# Side-chain swaps in a minibinder for a Luteimonas GTPase

The target is a putative GTPase from Luteimonas sp., possibly just one domain of it. The site is largely helical, with hydrophobic side chains interspersed among charged ones. The binder has 72 residues and meets it with two helices and an N-terminal loop.

Target sequence: MTYSALTGTGIDALWQKILDHRTAMNASGEFAGRRREQQVKWMWSMLEQRMMARLRADASVRAKVKRIEAEVADGRITPALAAEQIADMLK

Starting binder sequence: DNELSDDDEFFLREIVKVYLDNPKDEVDDIIDDIDDDDDDDGLSDDAIMAKITSIAINAVDDALDKIIFFFQ

Backbone model:
Amino acid sequence: MTYSALTGTGIDALWQKILDHRTAMNASGEFAGRRREQQVKWMWSMLEQRMMARLRADASVRAKVKRIEAEVADGRITPALAAEQIADMLK
Amino acid sequence: DNELSDDDEFFLREIVKVYLDNPKDEVDDIIDDIDDDDDDDGLSDDAIMAKITSIAINAVDDALDKIIFFFQ
């Protein structure tokens, strides 16, 4: 069983903020056309912003990112290569 | 200073993009299905967005779990 970041504080608050913004966009929608696509795009932007906030606050993430920064500065890897290696681990 | 540099933030954003690529495709597929089937019938726009948001939040939770585990 993996440790879930959802058991940390903030996920419920993030959910509510997404719901509040979506409701405000619906209530004050400027144009009804492709409104859903814009709401979905904004939803992902908010989720990514909140993911970043959570990751920046995590002590293990902070420590490891600082280490990776040093490796990039030493020329051992590029930022793009580091991200690609992580993507390969998922795929 | 303990704050992450701009380069560190860029790196993290690239990781997040990688982990969210598949969930974004799943949501796009759901939207395509809803647009084809639901021409203003059973679900309101609010209900559709609530369903999509729930799916996306679950995917974000999964992605966060994987990213934080990777950095453990």

All structures and outcomes here are model predictions, with no experimental testing behind them. Each candidate is compared with the working design, the best binder up to that point.

## V60A

Problem: Should I prioritize V60A when choosing which binders to make?

Solution: No; predicted binding falls sharply. V60, on the binder's second helix, rests against target L47 and M51. The alanine candidate has no reliable pose, so its contacts are unknown, but losing two methyl groups probably leaves this hydrophobic patch underfilled.

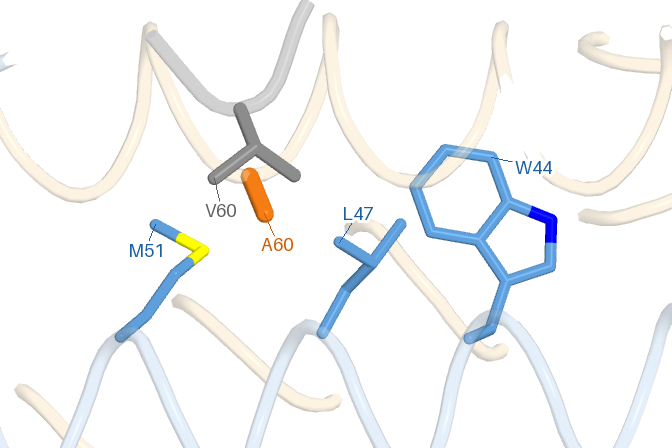
V60A is overlaid on the earlier pose near target W44, L47 and M51, with the old side chain gray, the new one orange and target residues blue. Throughout, dashed lines are the polar contacts of just the one model drawn; only those that persist from model to model count as bonds in the text.

## F11M/E14K

Problem: Is predicted binding preserved, improved or reduced following F11M/E14K?

Solution: Greatly reduced. On the binder's first helix, F11 lies against target V65, I68, A82 and I86, while E14 only grazes A83. The candidate replaces a ring and reverses a charge, and yields no dependable pose. This pair alone cannot show which swap matters.

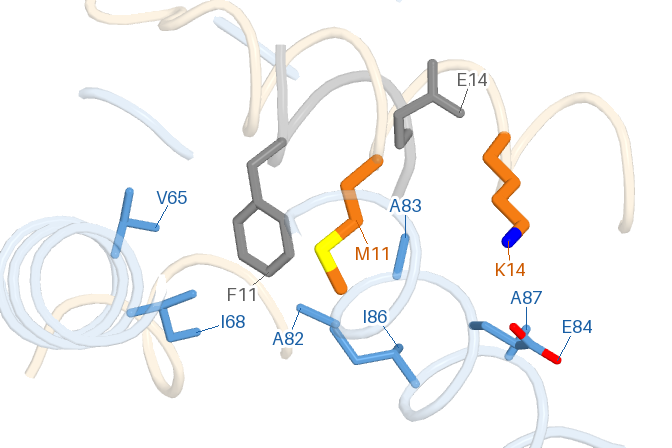
F11M/E14K is overlaid on the earlier pose near target V65, I68, A82, A83 and I86.

## F11M

Problem: Does F11M alone confer improved recognition of the target?

Solution: No; predicted recognition is essentially unaffected. Methionine keeps only I68 among the ring's target partners, and binder L12 loses target L55. A flexible hydrophobic chain apparently suffices here, which casts suspicion on E14K in the previous pair. The working design keeps F11.

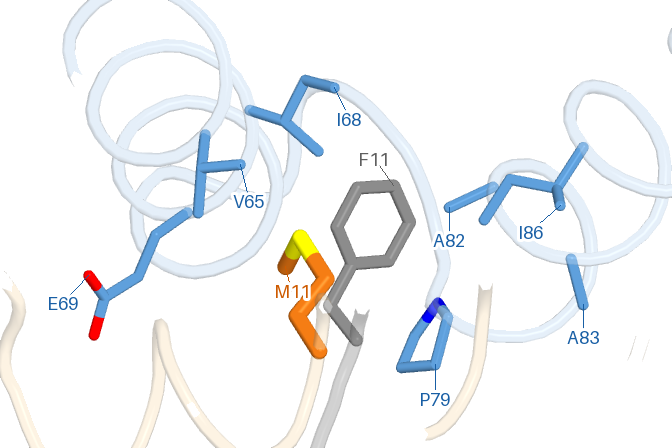
F11M is shown with target V65, I68, A82 and I86.

## E14A

Problem: Does predicted binding survive E14A intact?

Solution: No, it weakens greatly, and no trustworthy pose emerges. Binder E14's faint contact with target A83 does not explain this. Since both candidates lacking the glutamate fare badly, it may support the binder's own helix or its overall charge balance.

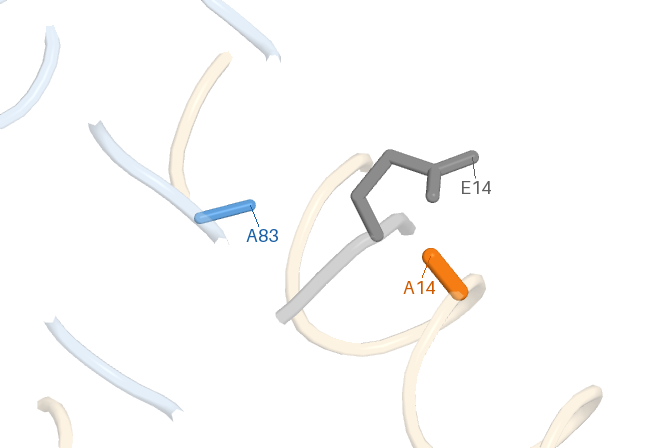
E14A is overlaid on the earlier pose beside target A83.

## S54A

Problem: Should I prioritize S54A?

Solution: There is no particular reason to; predicted binding is about unchanged. S54, on the binder's second helix, just brushes target W15, and alanine makes no consistent contact. The hydroxyl seems to contribute little, and the swap is not carried forward.

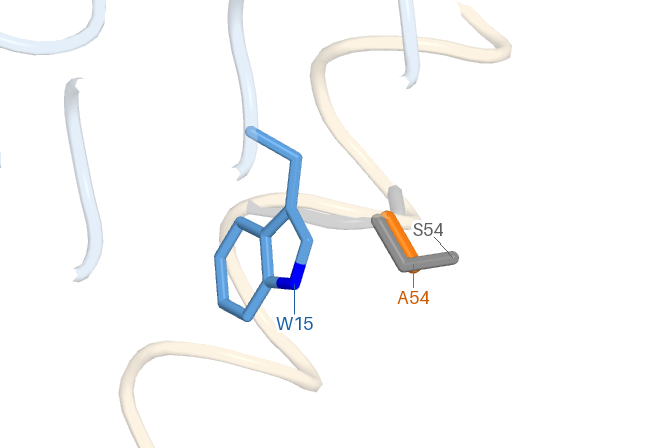
S54A is shown beside target W15.

## D8E/K24N

Problem: Is predicted binding preserved, improved or reduced following D8E/K24N?

Solution: Reduced by a wide margin, with no reliable pose. Binder D8 touches target V65 and sits close to the like-charged E69; glutamate keeps that charge on a longer chain. Binder K24 lies along target W44 and forms a salt bridge with E48, which neutral asparagine cannot do. Either swap could be responsible.

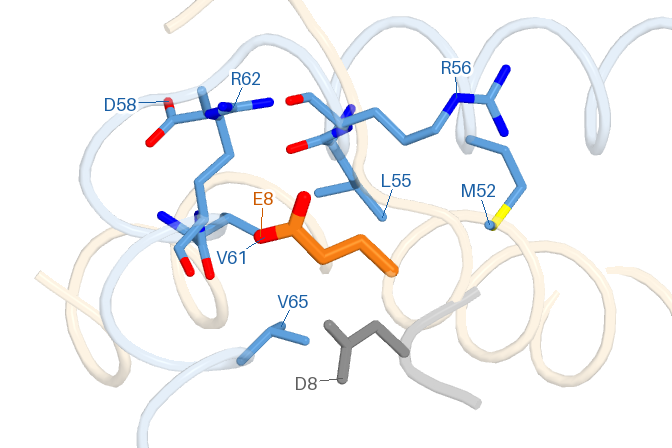
D8E is overlaid on the earlier pose near target V61, R62 and V65.

## K24I

Problem: Does K24I confer improved recognition of the target?

Solution: No; predicted recognition worsens severely, and the pose is uncertain. Isoleucine offers a hydrophobic surface for target W44 but no charge for E48. Together with the asparagine candidate, this suggests that binder position 24 needs lysine's combination of a long hydrocarbon stem and a positive tip.

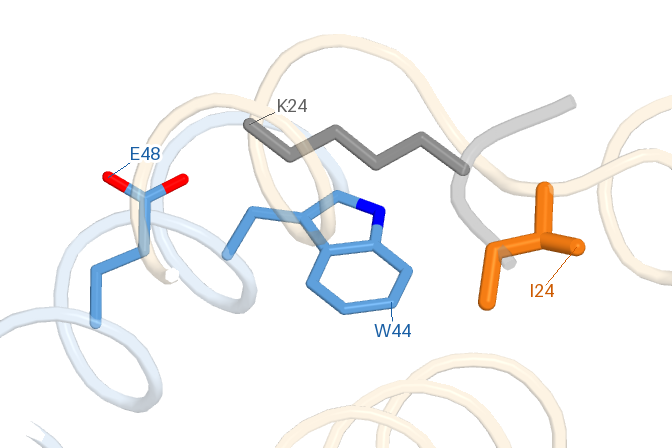
K24I is overlaid on the earlier pose near target W44 and E48.

## E3D

Problem: Does predicted binding survive E3D intact?

Solution: Yes, intact. E3, in the binder's N-terminal loop, only skims target R62. The shorter aspartate makes a backbone hydrogen bond to target K66, but this brings no clear benefit, and the working design keeps E3.

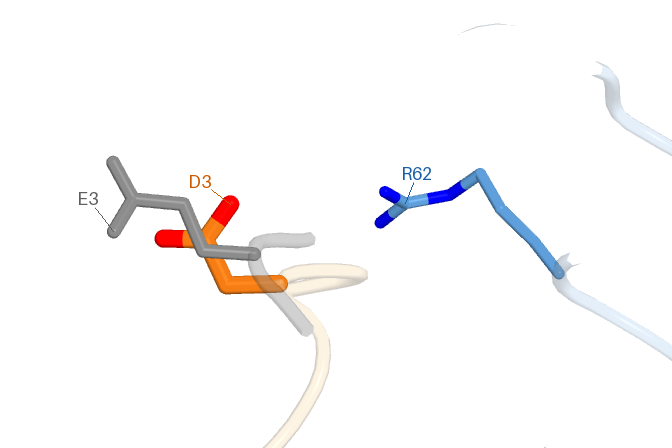
E3D is shown beside target R62.

## D8G

Problem: Should I prioritize D8G?

Solution: Yes; predicted binding rises greatly. Glycine removes the binder carboxylate beside target E69 and has only slight contact with V65 and E69. Nearby, binder L4 gains V65, while S5 settles against E69 and adds a backbone hydrogen bond to it. Farther away, binder M49 loses target R22 and binder I57 loses W15.

Relief of charge repulsion, together with more room for the loop, probably explains the gain. D8G enters the working design.

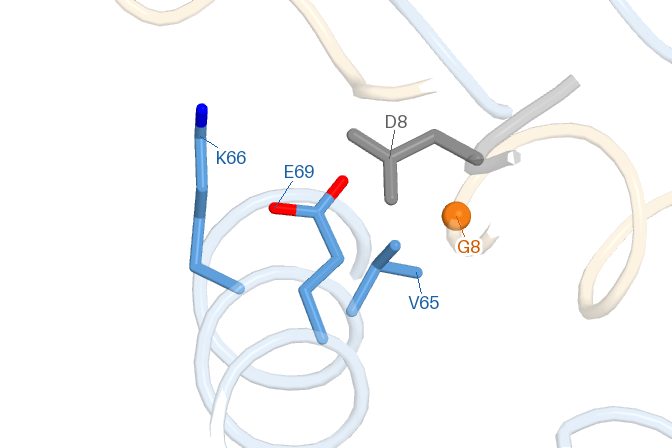
D8G is shown with target V65, K66 and E69.

## N2Q/I57K

Problem: Is predicted binding preserved, improved or reduced following N2Q/I57K?

Solution: Preserved. Binder Q2 retains N2's backbone hydrogen bond to target R62. On the second helix, I57 touches target I11 and L14; lysine keeps I11, gives up L14 and forms a salt bridge with target D12. Binder M49 also loses target R36. The new charge pair may offset the lost packing, though the swaps are not separated. Neither is kept.

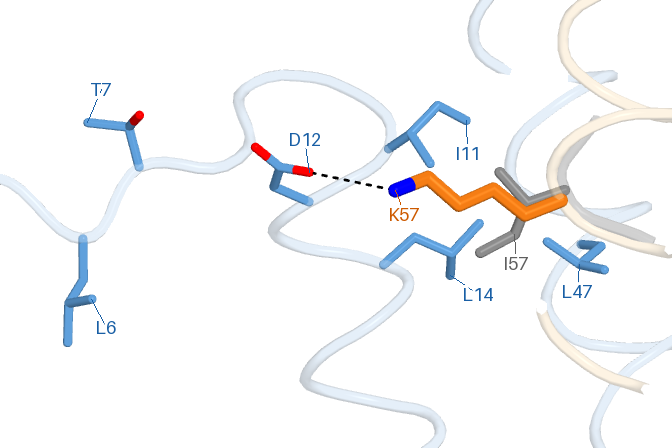
I57K is shown with target I11, D12 and L14.

## S5V

Problem: Does S5V confer improved recognition of the target?

Solution: No; predicted recognition worsens. Binder S5 lies against target E69 and hydrogen-bonds to it, whereas valine has no hydroxyl and holds no lasting contact. Binder G8 picks up a backbone hydrogen bond to E69, but N2 loses its bond to target R62 and I31 loses target V40. Serine likely helps anchor the loop to this acidic spot, and it stays.

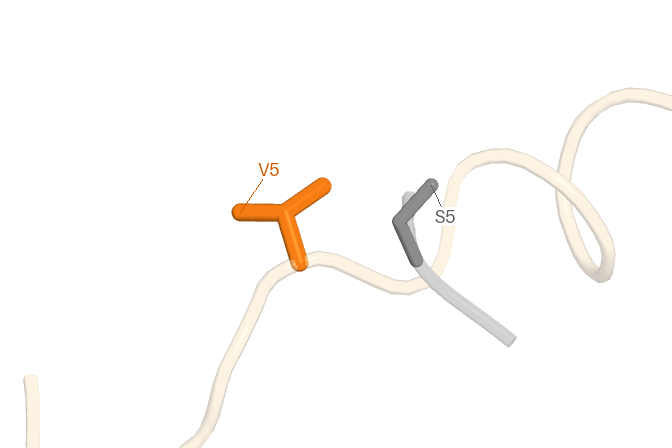
S5V is shown with the old binder overlaid on the new pose and no target residue close enough to draw.

## E3R

Problem: Does predicted binding survive E3R intact?

Solution: Yes, it stays about level. In the current working design, binder E3 makes a backbone hydrogen bond to target K66, and arginine does the same. A contact made through the backbone would explain why both aspartate and a reversed charge are tolerated. E3 remains.

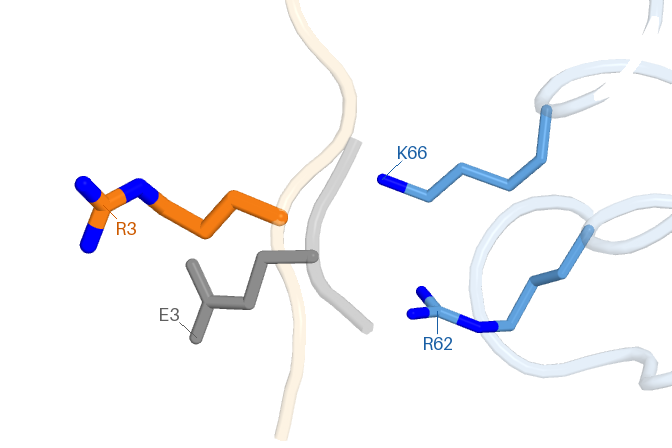
E3R is shown with target R62 and K66.

## E9S/F11M

Problem: Should I prioritize E9S/F11M?

Solution: No; predicted binding falls. Binder E9 lies against target R56 in a salt bridge, which serine reduces to a hydrogen bond. M11 keeps target I68, A82 and A83 but loses V65 and I86. Contacts shift elsewhere too: binder L4 gains target R62, for example, while D7 loses V72.

F11M alone was neutral in an earlier background, so the lost salt bridge is a plausible cause, but E9S is not isolated. Neither swap is kept.

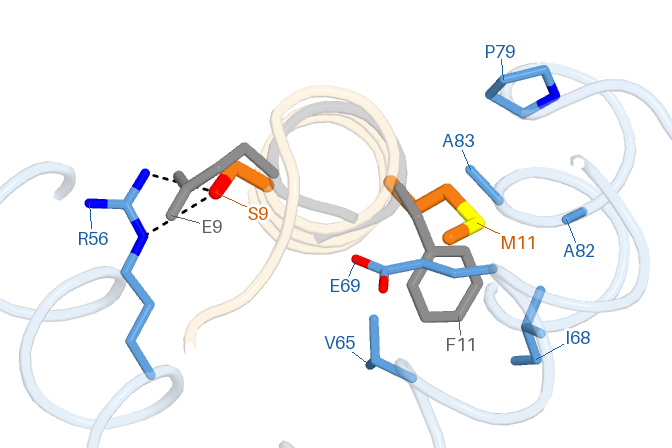
E9S/F11M is shown with target R56, V65, I68, A82 and A83.

## N2P/F70V

Problem: Is predicted binding preserved, improved or reduced following N2P/F70V?

Solution: Improved. Proline at binder position 2 gives up the backbone hydrogen bond to target R62 and only brushes R62 and K66. Near the binder's C-terminus, F70 touches target I86, M89 and L90, while valine keeps just M89. Binder M49 also loses target R36.

These losses do not explain the gain. Proline may stiffen the loop, or valine may fit more easily, but neither can be credited separately. Both enter the working design.

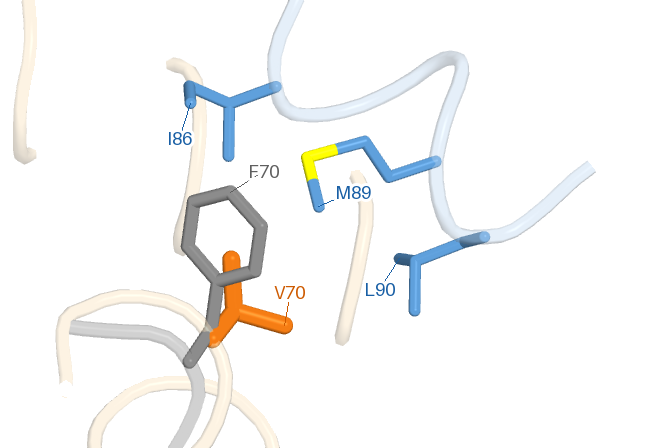
F70V is shown with target I86, M89 and L90.

## F71L

Problem: Does F71L confer improved recognition of the target?

Solution: Yes; predicted recognition improves. F71, at the end of the binder's second helix, contacts target S60, V61, K64 and I86. Leucine keeps all but S60. It may fit this mostly hydrophobic spot more comfortably than a bulky, rigid ring does. F71L joins the working design.

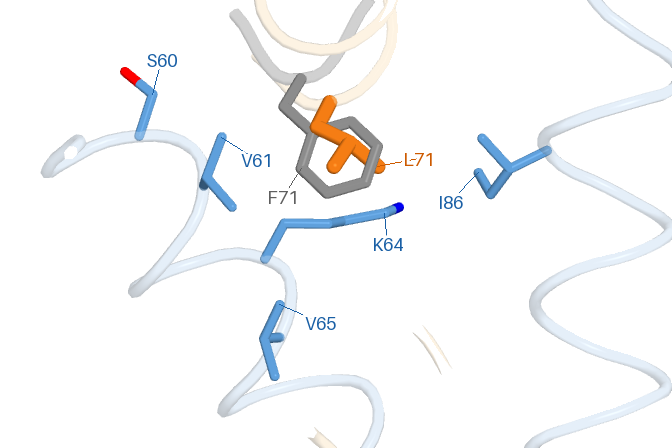
F71L is shown with target S60, V61, K64 and I86.

## V18S

Problem: Does predicted binding survive V18S intact?

Solution: Yes, essentially intact. V18, on the binder's first helix, rests on target A87, which the smaller, polar serine hardly reaches. This hydrophobic contact appears dispensable, but removing it gains nothing, so V18 stays.

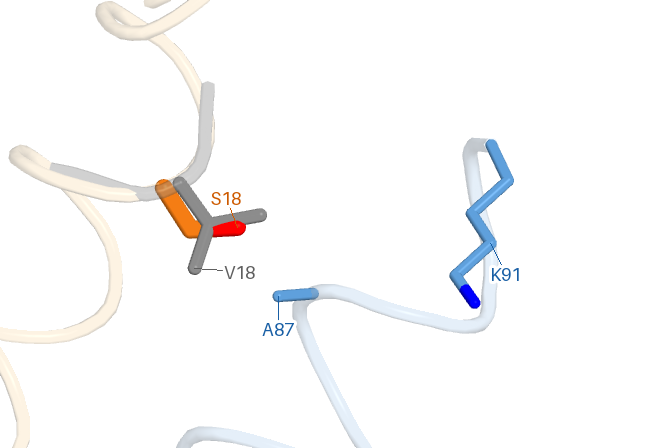
V18S is shown with target A87 and K91.

## D45E

Problem: Should I prioritize D45E?

Solution: There is no particular reason to; predicted binding is about the same. At the start of the binder's second helix, either acid forms a salt bridge with target R36. Glutamate adds a backbone hydrogen bond to target R22, and binder E14 gains contact with target A83, without clear benefit. Chain length seems to matter little here, and D45 is retained.

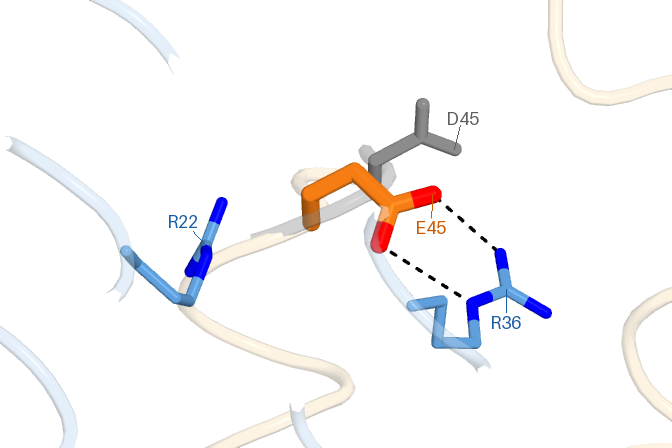
D45E is shown with target R22 and R36.

## The resulting design

The best design carries N2P/D8G/F70V/F71L. It is predicted to bind far better than the starting design, and its interface is modelled with confidence.

Final binder sequence: DPELSDDGEFFLREIVKVYLDNPKDEVDDIIDDIDDDDDDDGLSDDAIMAKITSIAINAVDDALDKIIFVLQ

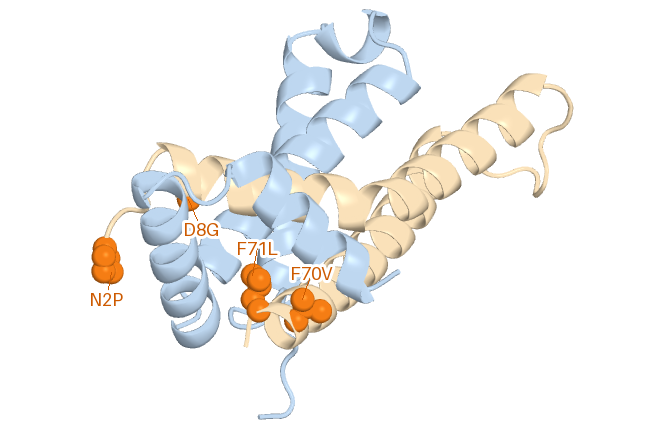
The whole final complex shows the target in pale blue and the binder in pale orange, with side chains that differ from the start as orange spheres.

## What this target wants from a binder

The predictions favor hydrophobic side chains along both binder helices. V60 covers target L6, L47 and M51, and alanine there appears too small. F11 lies against target V65, I68, A82, A83 and I86, with methionine tolerated as a lone swap. Binder L12, L20 and L64 also cover the hydrophobic stretch from target W44 to V65, though no swap probes them. At the C-terminus, leucine is favored over phenylalanine at binder position 71, while V70 is supported only in combination with P2.

Around this core, the predictions favor complementary polar groups: binder K24 against target W44 and E48, S5 hydrogen-bonded to target E69 and, less certainly, E9 paired with target R56. Glycine is favored over aspartate at binder position 8, next to target E69. E14 is worth keeping although its contacts do not reveal why. Binder positions 3, 18, 45 and 54 tolerate the swaps tried.

The models argue against placing an acid beside target E69, shrinking binder V60, replacing S5 with valine, or removing the charges of E14 and K24. They also caution against choosing by contacts alone, since each favored candidate gives some up.